Reading the interface between a minibinder and the chaperone TorD

The target is the molecular chaperone TorD from Eggerthellaceae, possibly one domain of it: MQTNSIDEQGVWQARAAMWELLAFSLRYPDAELADAVAGGEWADAAAEVANVLKGDSPQLGHFAEAPAPCHPECSAAGAESKDPLRRGGADDRPADELLHALRAEATRLFVGAPDAACSPYEGVWRAADDGVQALLFVNPHSMEVERFMRSCGLGRPEGTNEPLDHAATECELLQHLAMLEAGLAEPPGGLDPGALPGGSPAAAYASFLDDHARAWMPRFAERLAAESREPFYRAAAQLLGAFVS

The starting design is a 75-residue helical minibinder: SVEYYRELFKKHDPYEPLLVIYFMASRALGRARKRLAAKGGDSDELKEEIEELKELLEKIKERVQERLRERRARR

Predicted complex (target, then binder):
Amino acid sequence: MQTNSIDEQGVWQARAAMWELLAFSLRYPDAELADAVAGGEWADAAAEVANVLKGDSPQLGHFAEAPAPCHPECSAAGAESKDPLRRGGADDRPADELLHALRAEATRLFVGAPDAACSPYEGVWRAADDGVQALLFVNPHSMEVERFMRSCGLGRPEGTNEPLDHAATECELLQHLAMLEAGLAEPPGGLDPGALPGGSPAAAYASFLDDHARAWMPRFAERLAAESREPFYRAAAQLLGAFVS
Amino acid sequence: SVEYYRELFKKHDPYEPLLVIYFMASRALGRARKRLAAKGGDSDELKEEIEELKELLEKIKERVQERLRERRARR
């Protein structure tokens, strides 16, 4: 696979941006996320990134269909799209009210009592495939994710036992690898890019995508869209599903 | 406008989603260059917009790379 042509570099930048947006969307919500959703910035970002990537991931065409820009003389005149799917990327609630709603929903979806409606951990999904109960921190796929991150020069912050196979964390790894391939980043600690799994950032990206992200994220995205009561999480789920399929 | 991207950078610097903002500003630069070419290079306003976007993109790129160096310890 050739890398680093001008057209391919633009695609790698868009992949990195998409993974960053998805990681931002899938972490526990903070004020930055709520501001971005309430201000329409999330929807604008999703449409821009999807527009570039729709050639490689045709299902993204749905998100890339932004309304045509009005010429200045017709702007602000104010007739408005009623497309329900686009509303999921923008929200009329004040950002502080939206943040409260998103946090309540994230708790229901990803933490739950007694169980998450949609677990955000690869190990849980992979254990269910085998018909066994997942135990966090000892799941073989969670250990594989940690080893892979270490081979990429990334490590667990000292003093933490957080599982690294969280959806947002896997998105962050793929973001990092795409940034290396796009020339937007240098490997940490002087790591030779040729020492990455498969011998390059693109090869490491493809390996992790195939061996880990694609093994569970399409099903995670489908479940998240089905279980979500907040339009934002339905839109984020649909974006993830379109991108990783 | 350039002010839109400056405000996004201020809001999210240095953390998240800074790469998305870099990407969006880069596409805005491409659009501004196309508009200037369509006017035969005859727009001081677009020339200024292009230079301001280039400056902003360099600032964002530097912050992205600083973030990656910090991320080496994983937060």

The site is largely helical. It mixes nonpolar target residues, such as A14, A17, V49, V52, M179 and L184, with acidic ones, such as E20, E32, E48 and E172. All structures and binding effects here are computed predictions, not laboratory measurements. Each candidate is compared with the parent sequence, the best design so far, and changes always refer to the binder.

Is the L8Y, P17K candidate worth synthesizing for tighter binding?

Result: No, it is predicted to bind worse. It adds an aromatic ring to helix 1 and a positive charge to helix 2. Neither it nor the start docks convincingly, so contacts cannot explain the difference.

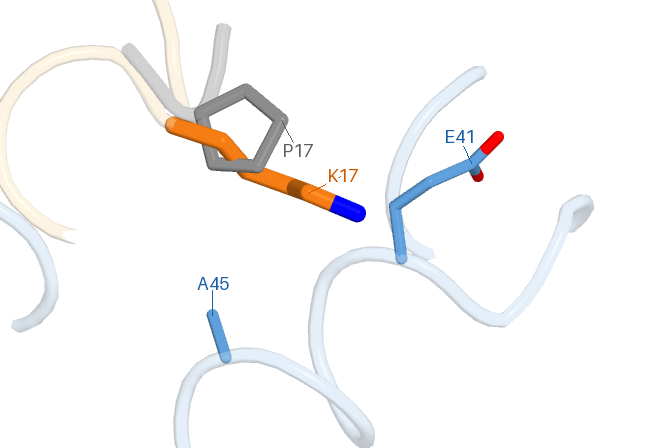
P17K near target E41 and A45, with the old binder overlaid on the new pose; in close-ups the old side chain is gray, the new one orange and target residues blue. Dashes in these pictures mark polar contacts in a single prediction; the discussion ignores those that don't recur across predictions.

Do K11Q and R71A damage the interface?

Result: Yes, predicted binding suffers. Helices 1 and 3 each give up a positive charge, which might matter beside an acidic surface, but there is no reliable pose to check.

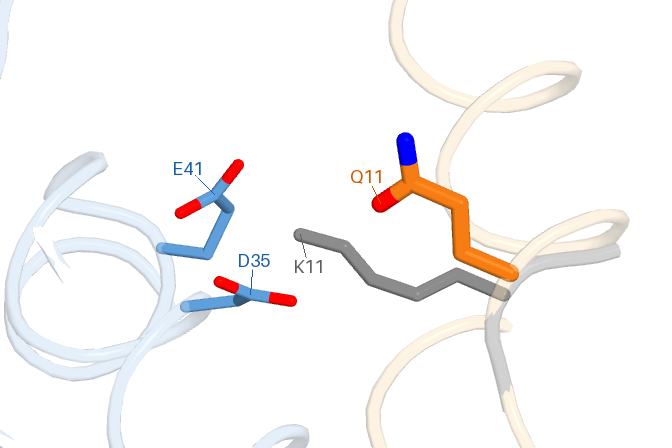
K11Q with target D35 and E41.

Is the K11Y, L18K, R27N, R74H candidate predicted to improve on the parent sequence?

Result: No, it is a step backward. The changes span all three helices and replace several basic side chains. Placement on the target stays uncertain, leaving the loss unexplained.

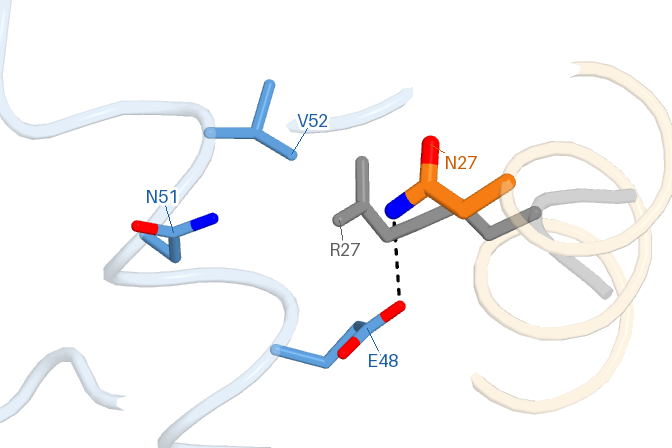
R27N with target E48, N51 and V52.

Do F23R and R71Q hurt or help binding?

Result: They hurt, in the prediction. Helix 2 trades an aromatic ring for a charge, helix 3 loses a charge, and the binder still has no dependable pose.

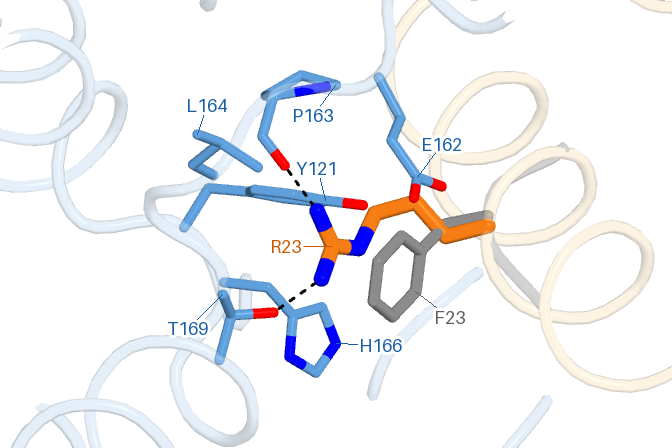
F23R near target Y121, L164 and H166, with the old binder overlaid on the new pose.

Is F23M worth making if the goal is tighter binding?

Result: Yes, the predicted gain is large. The binder now has a credible pose, with M23 in helix 2 nestled against target A14, E48, V49 and V52. Flexible, nonpolar methionine probably fits this mostly greasy patch better than a rigid phenylalanine ring. This becomes the parent sequence.

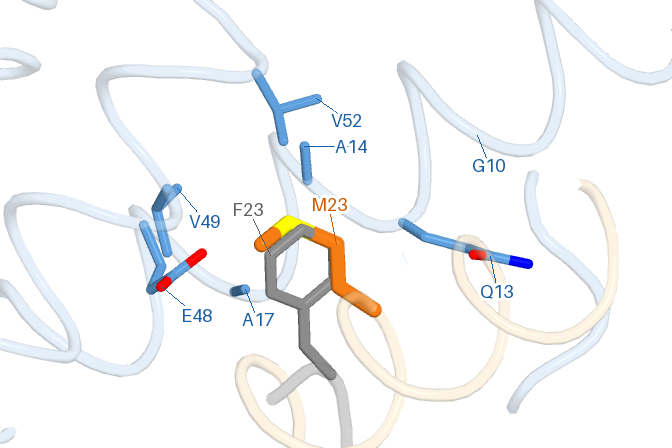
F23M with target A14, E48, V49 and V52.

Do H12Y, E16L, L18N and V64I harm the interface?

Result: Yes, predicted binding suffers badly. In the parent sequence, loop residue H12 rests on target E41. In helix 2, E16 forms a salt bridge with target R27 and the L18 backbone hydrogen-bonds to target E20, while V64 in helix 3 meets target M179. The candidate no longer docks reliably, and this comparison cannot single out a cause.

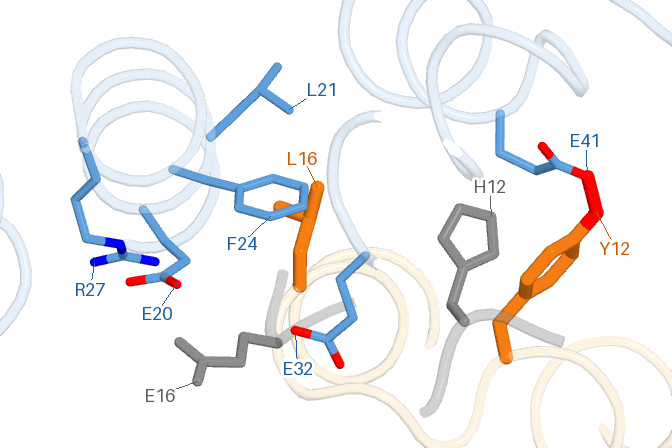
E16L and H12Y with target E20, F24, R27, E32 and E41.

Is E16L alone predicted to be an improvement?

Result: No, it is a step back. Leucine lies against target E41 but cannot keep the salt bridge to target R27. A polar side chain may suit this charged neighborhood better.

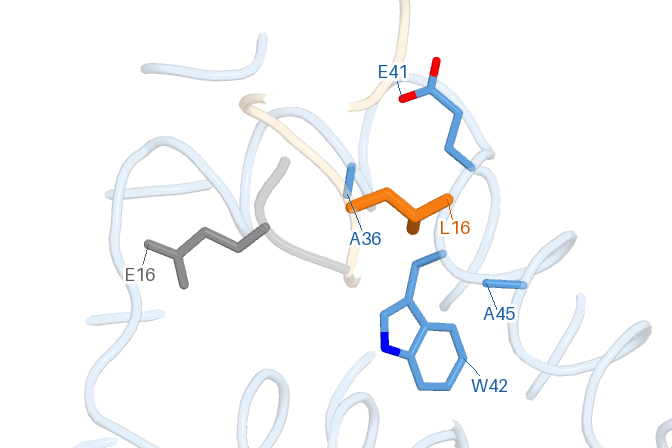
E16L near target A36, E41 and W42, with the old binder overlaid on the new pose.

Does L68H hurt or help?

Result: It helps predicted binding. L68, in helix 3, only grazes target H176, M179 and A185. Histidine sits against target H176 and M179 and hydrogen-bonds to H176, so a ring that both packs and bonds seems to suit this partly polar spot. L68H is carried forward.

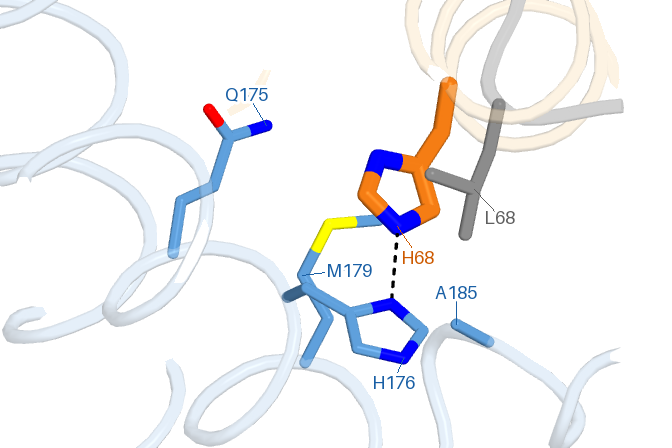
L68H with target Q175, H176, M179 and A185.

Is the K11E, E16K, Y22E, A73H candidate worth synthesizing?

Result: No, it is predicted to bind far worse. Position 11 turns from a salt-bridge partner of target E41 into a like charge beside it. K16 pairs with that glutamate instead, whereas E16 lay close to acidic target E32. In helix 2, E22 gives up most of the tyrosine's packing against target Q13 and L184, while position 73 has no steady contact either way. The pose shifts, and repulsion and lost packing may both contribute.

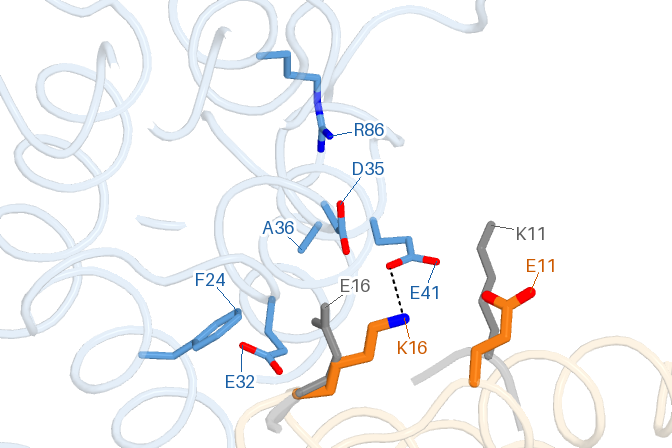
E16K and K11E with target E32, D35 and E41.

Do L19H and M24L damage the interface?

Result: Yes, predicted binding drops sharply. Both helix 2 positions keep their neighbors: target A16, A17, E20 and M179 for position 19, and target E48 for 24. However, binder P17 leaves target F24, and the L18 backbone loses its hydrogen bond to target E20. Polar histidine may fit poorly among alanines and methionine, though it does hydrogen-bond to target E20 and is not tested alone.

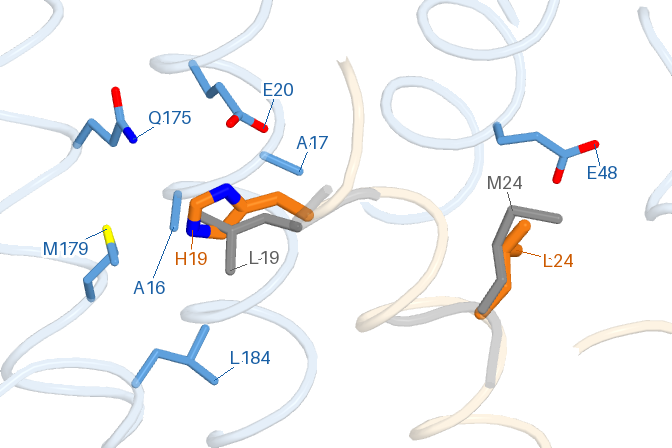
L19H and M24L with target A17, E20, E48 and M179.

With H68 in place, is E16L predicted to beat the parent sequence?

Result: No, it is a step backward. Leucine removes the like charge near target E32 but only brushes target A36 and E41. E16 has no salt bridge in this parent sequence, so that bond cannot be the whole reason glutamate is favored.

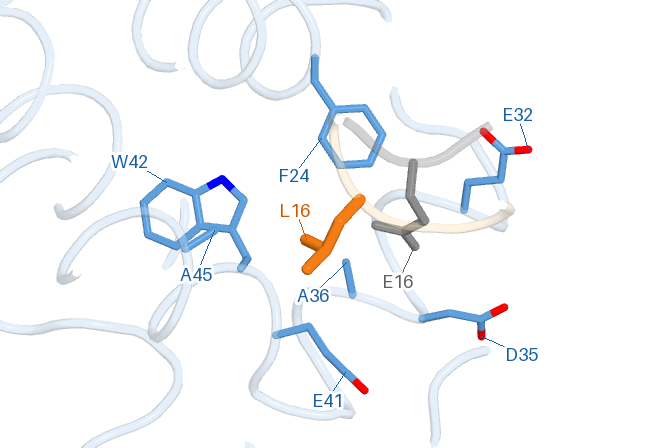
E16L with target E32, A36 and E41.

Do E45D and R74F hurt or help?

Result: They help greatly, by prediction. Near the end of helix 3, R74 skims target P157, whereas F74 settles against target M149, L154, T169, E172 and L173. Position 45 makes no steady contact, so this largely hydrophobic packing is the likelier cause, though it is not isolated. Binder H68 also switches its hydrogen bond from target H176 to Q175. Both changes are kept.

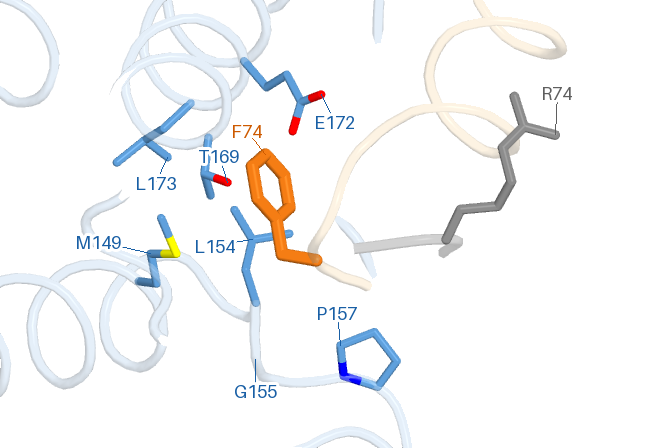
R74F near target M149, L154, T169 and L173, with the old binder overlaid on the new pose.

Is the K11R, R72N candidate worth making?

Result: No, weaker binding is expected. Arginine keeps the charge at 11 but loses lysine's salt bridge to target E41. In helix 3, the shorter N72 leaves target E172 and scarcely reaches target H176. Binder V64 also slips off target M179, so several losses may add up.

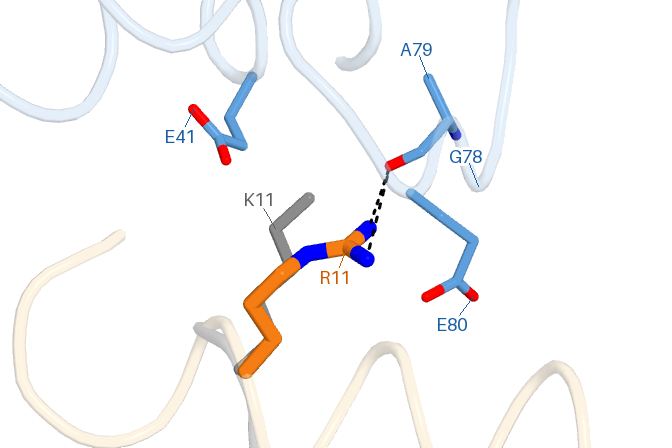
K11R with target E41 and E80.

Does V64I damage the interface?

Result: Yes, predicted binding suffers severely. Valine packs against target M179, but the larger isoleucine makes only glancing contact with it and target L184. Binder H68 loses target Q175 and bonds to H176 again. The extra carbon may disturb how helix 3 is seated.

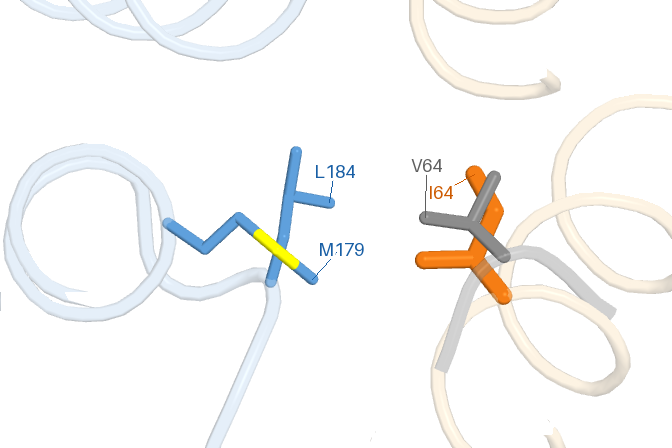
V64I with target M179 and L184.

Is the P14S, Y15L, K54E, F74R candidate predicted to be an improvement?

Result: Yes, an improvement, and the pose shifts. In the loop, S14 hydrogen-bonds to target E32, where proline had no steady contact. At the start of helix 2, position 15 moves from target E32 to E20, and E16 now lies against target E20, L21 and F24. Position 54 stays clear of the target. R74 gives up the phenylalanine's packing, and binder K11 and H12 leave target E41. The reseating of helix 2 may outweigh these losses, but no single change can take the credit. All four are carried forward.

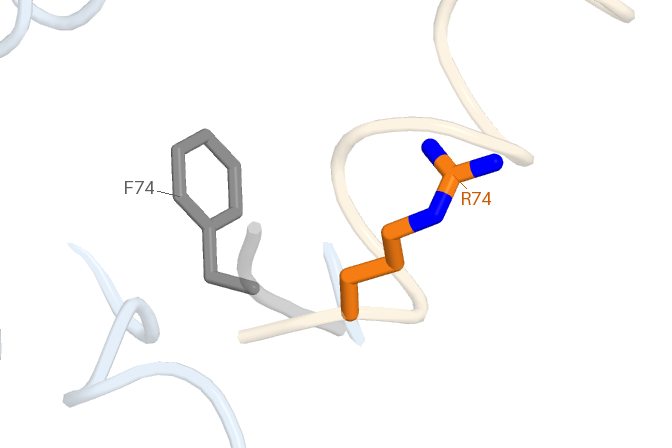
F74R, with the old binder overlaid on the new pose and no target residue close enough to draw.

Do L19A and V20Y hurt or help?

Result: They hurt badly, in the prediction. L19 leans on target A17, E20 and M179, and V20 on target A45. In the shifted pose, A19 meets target P188, Y20 meets target M149, G155 and P157, and binder K61 loses its hydrogen bond to the target G183 backbone. Shrinking one side chain while enlarging its neighbor probably spoils the fit of helix 2.

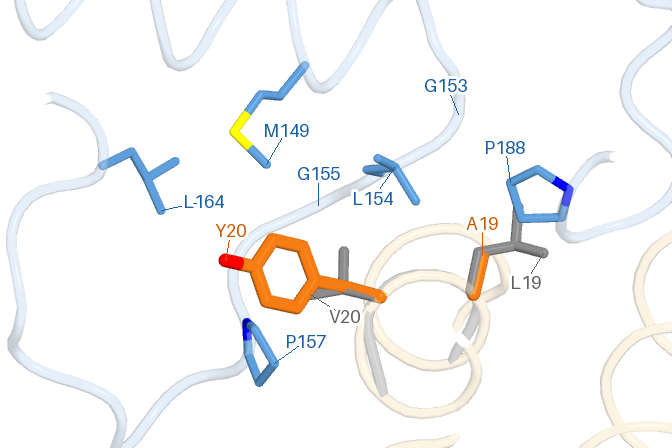
V20Y and L19A near target M149, P157 and P188, with the old binder overlaid on the new pose.

Is S14N worth synthesizing for tighter binding?

Result: Probably not; predicted binding is about the same. Asparagine keeps the hydrogen bond to target E32 and adds some packing there, and binder R71 gains a salt bridge to target E172. Either small polar residue seems adequate, and S14 stays.

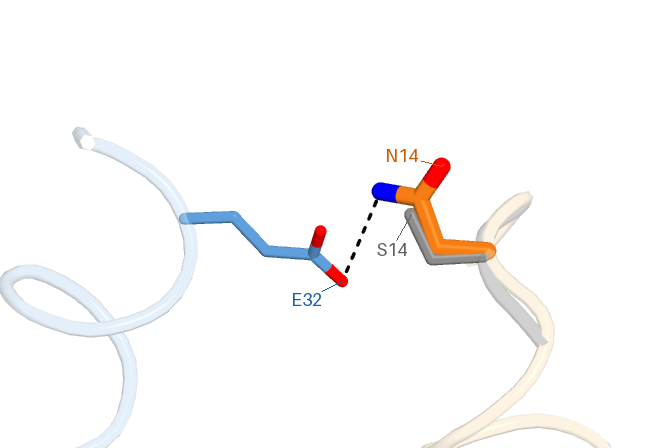
S14N with target E32.

Do L15Y, K61I, R69Q and R72F damage the interface?

Result: Yes, predicted binding is much weaker. Y15 leaves target E20, and Q69 loses arginine's faint contact with target E186. I61 still packs against target L184 but cannot hydrogen-bond to the target G183 backbone. F72 keeps target L154 but forfeits the salt bridge to target E172. The pose shifts, also separating binder R71 from target E20. The lost polar pairings plausibly share the blame.

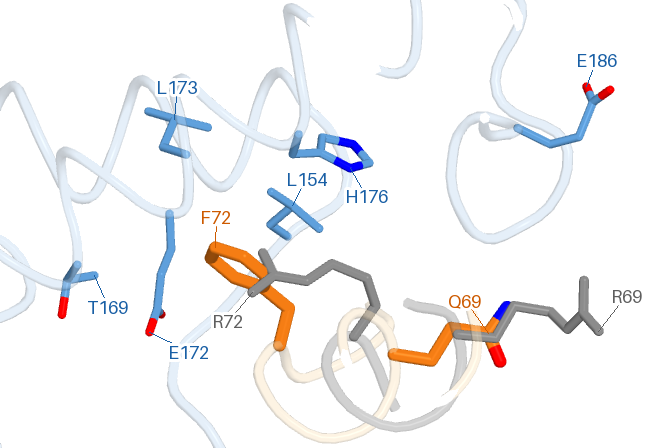
R72F and R69Q with target L154, E172 and E186.

The best design carries P14S, Y15L, F23M, E45D, K54E and L68H, and is predicted to bind far better than the start, with a well-defined interface: SVEYYRELFKKHDSLEPLLVIYMMASRALGRARKRLAAKGGDSDDLKEEIEELEELLEKIKERVQERHRERRARR

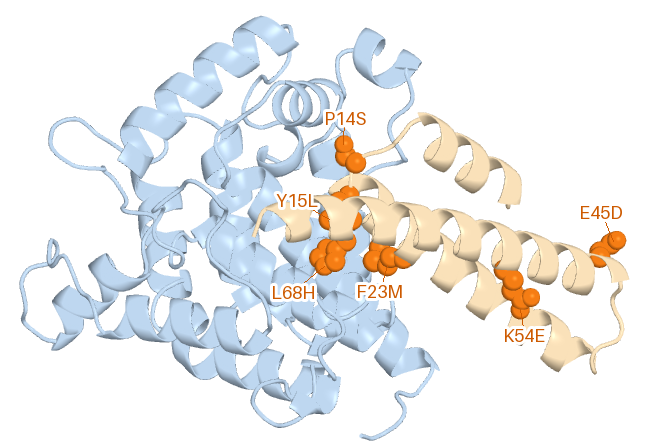
The final complex, with the target pale blue, the binder pale orange and side chains that differ from the start as orange spheres.

The predictions favor a binder that holds this target with helices 2 and 3. Helix 2 wants nonpolar side chains that fit closely, above all methionine at 23 against target A14, V49 and V52. Leucine at 19, valine at 20 and tyrosine at 22 support it, although they are only tested alongside other changes. At the near end of that helix, serine or asparagine at 14 bonds to target E32, and glutamate is preferred to leucine at 16.

Helix 3 wants valine at 64 against target M179 and histidine at 68 beside target H176. Long basic side chains appear to suit the rest: K61 reaches the target G183 backbone, R71 pairs with target E20, and R72 and R75 pair with target E172. Phenylalanine at 74 finds a hydrophobic patch, but the best design does without it. The predictions argue against phenylalanine at 23, extra bulk at 64, and combinations that disrupt the packing of positions 19 to 22 or strip the basic residues facing the target.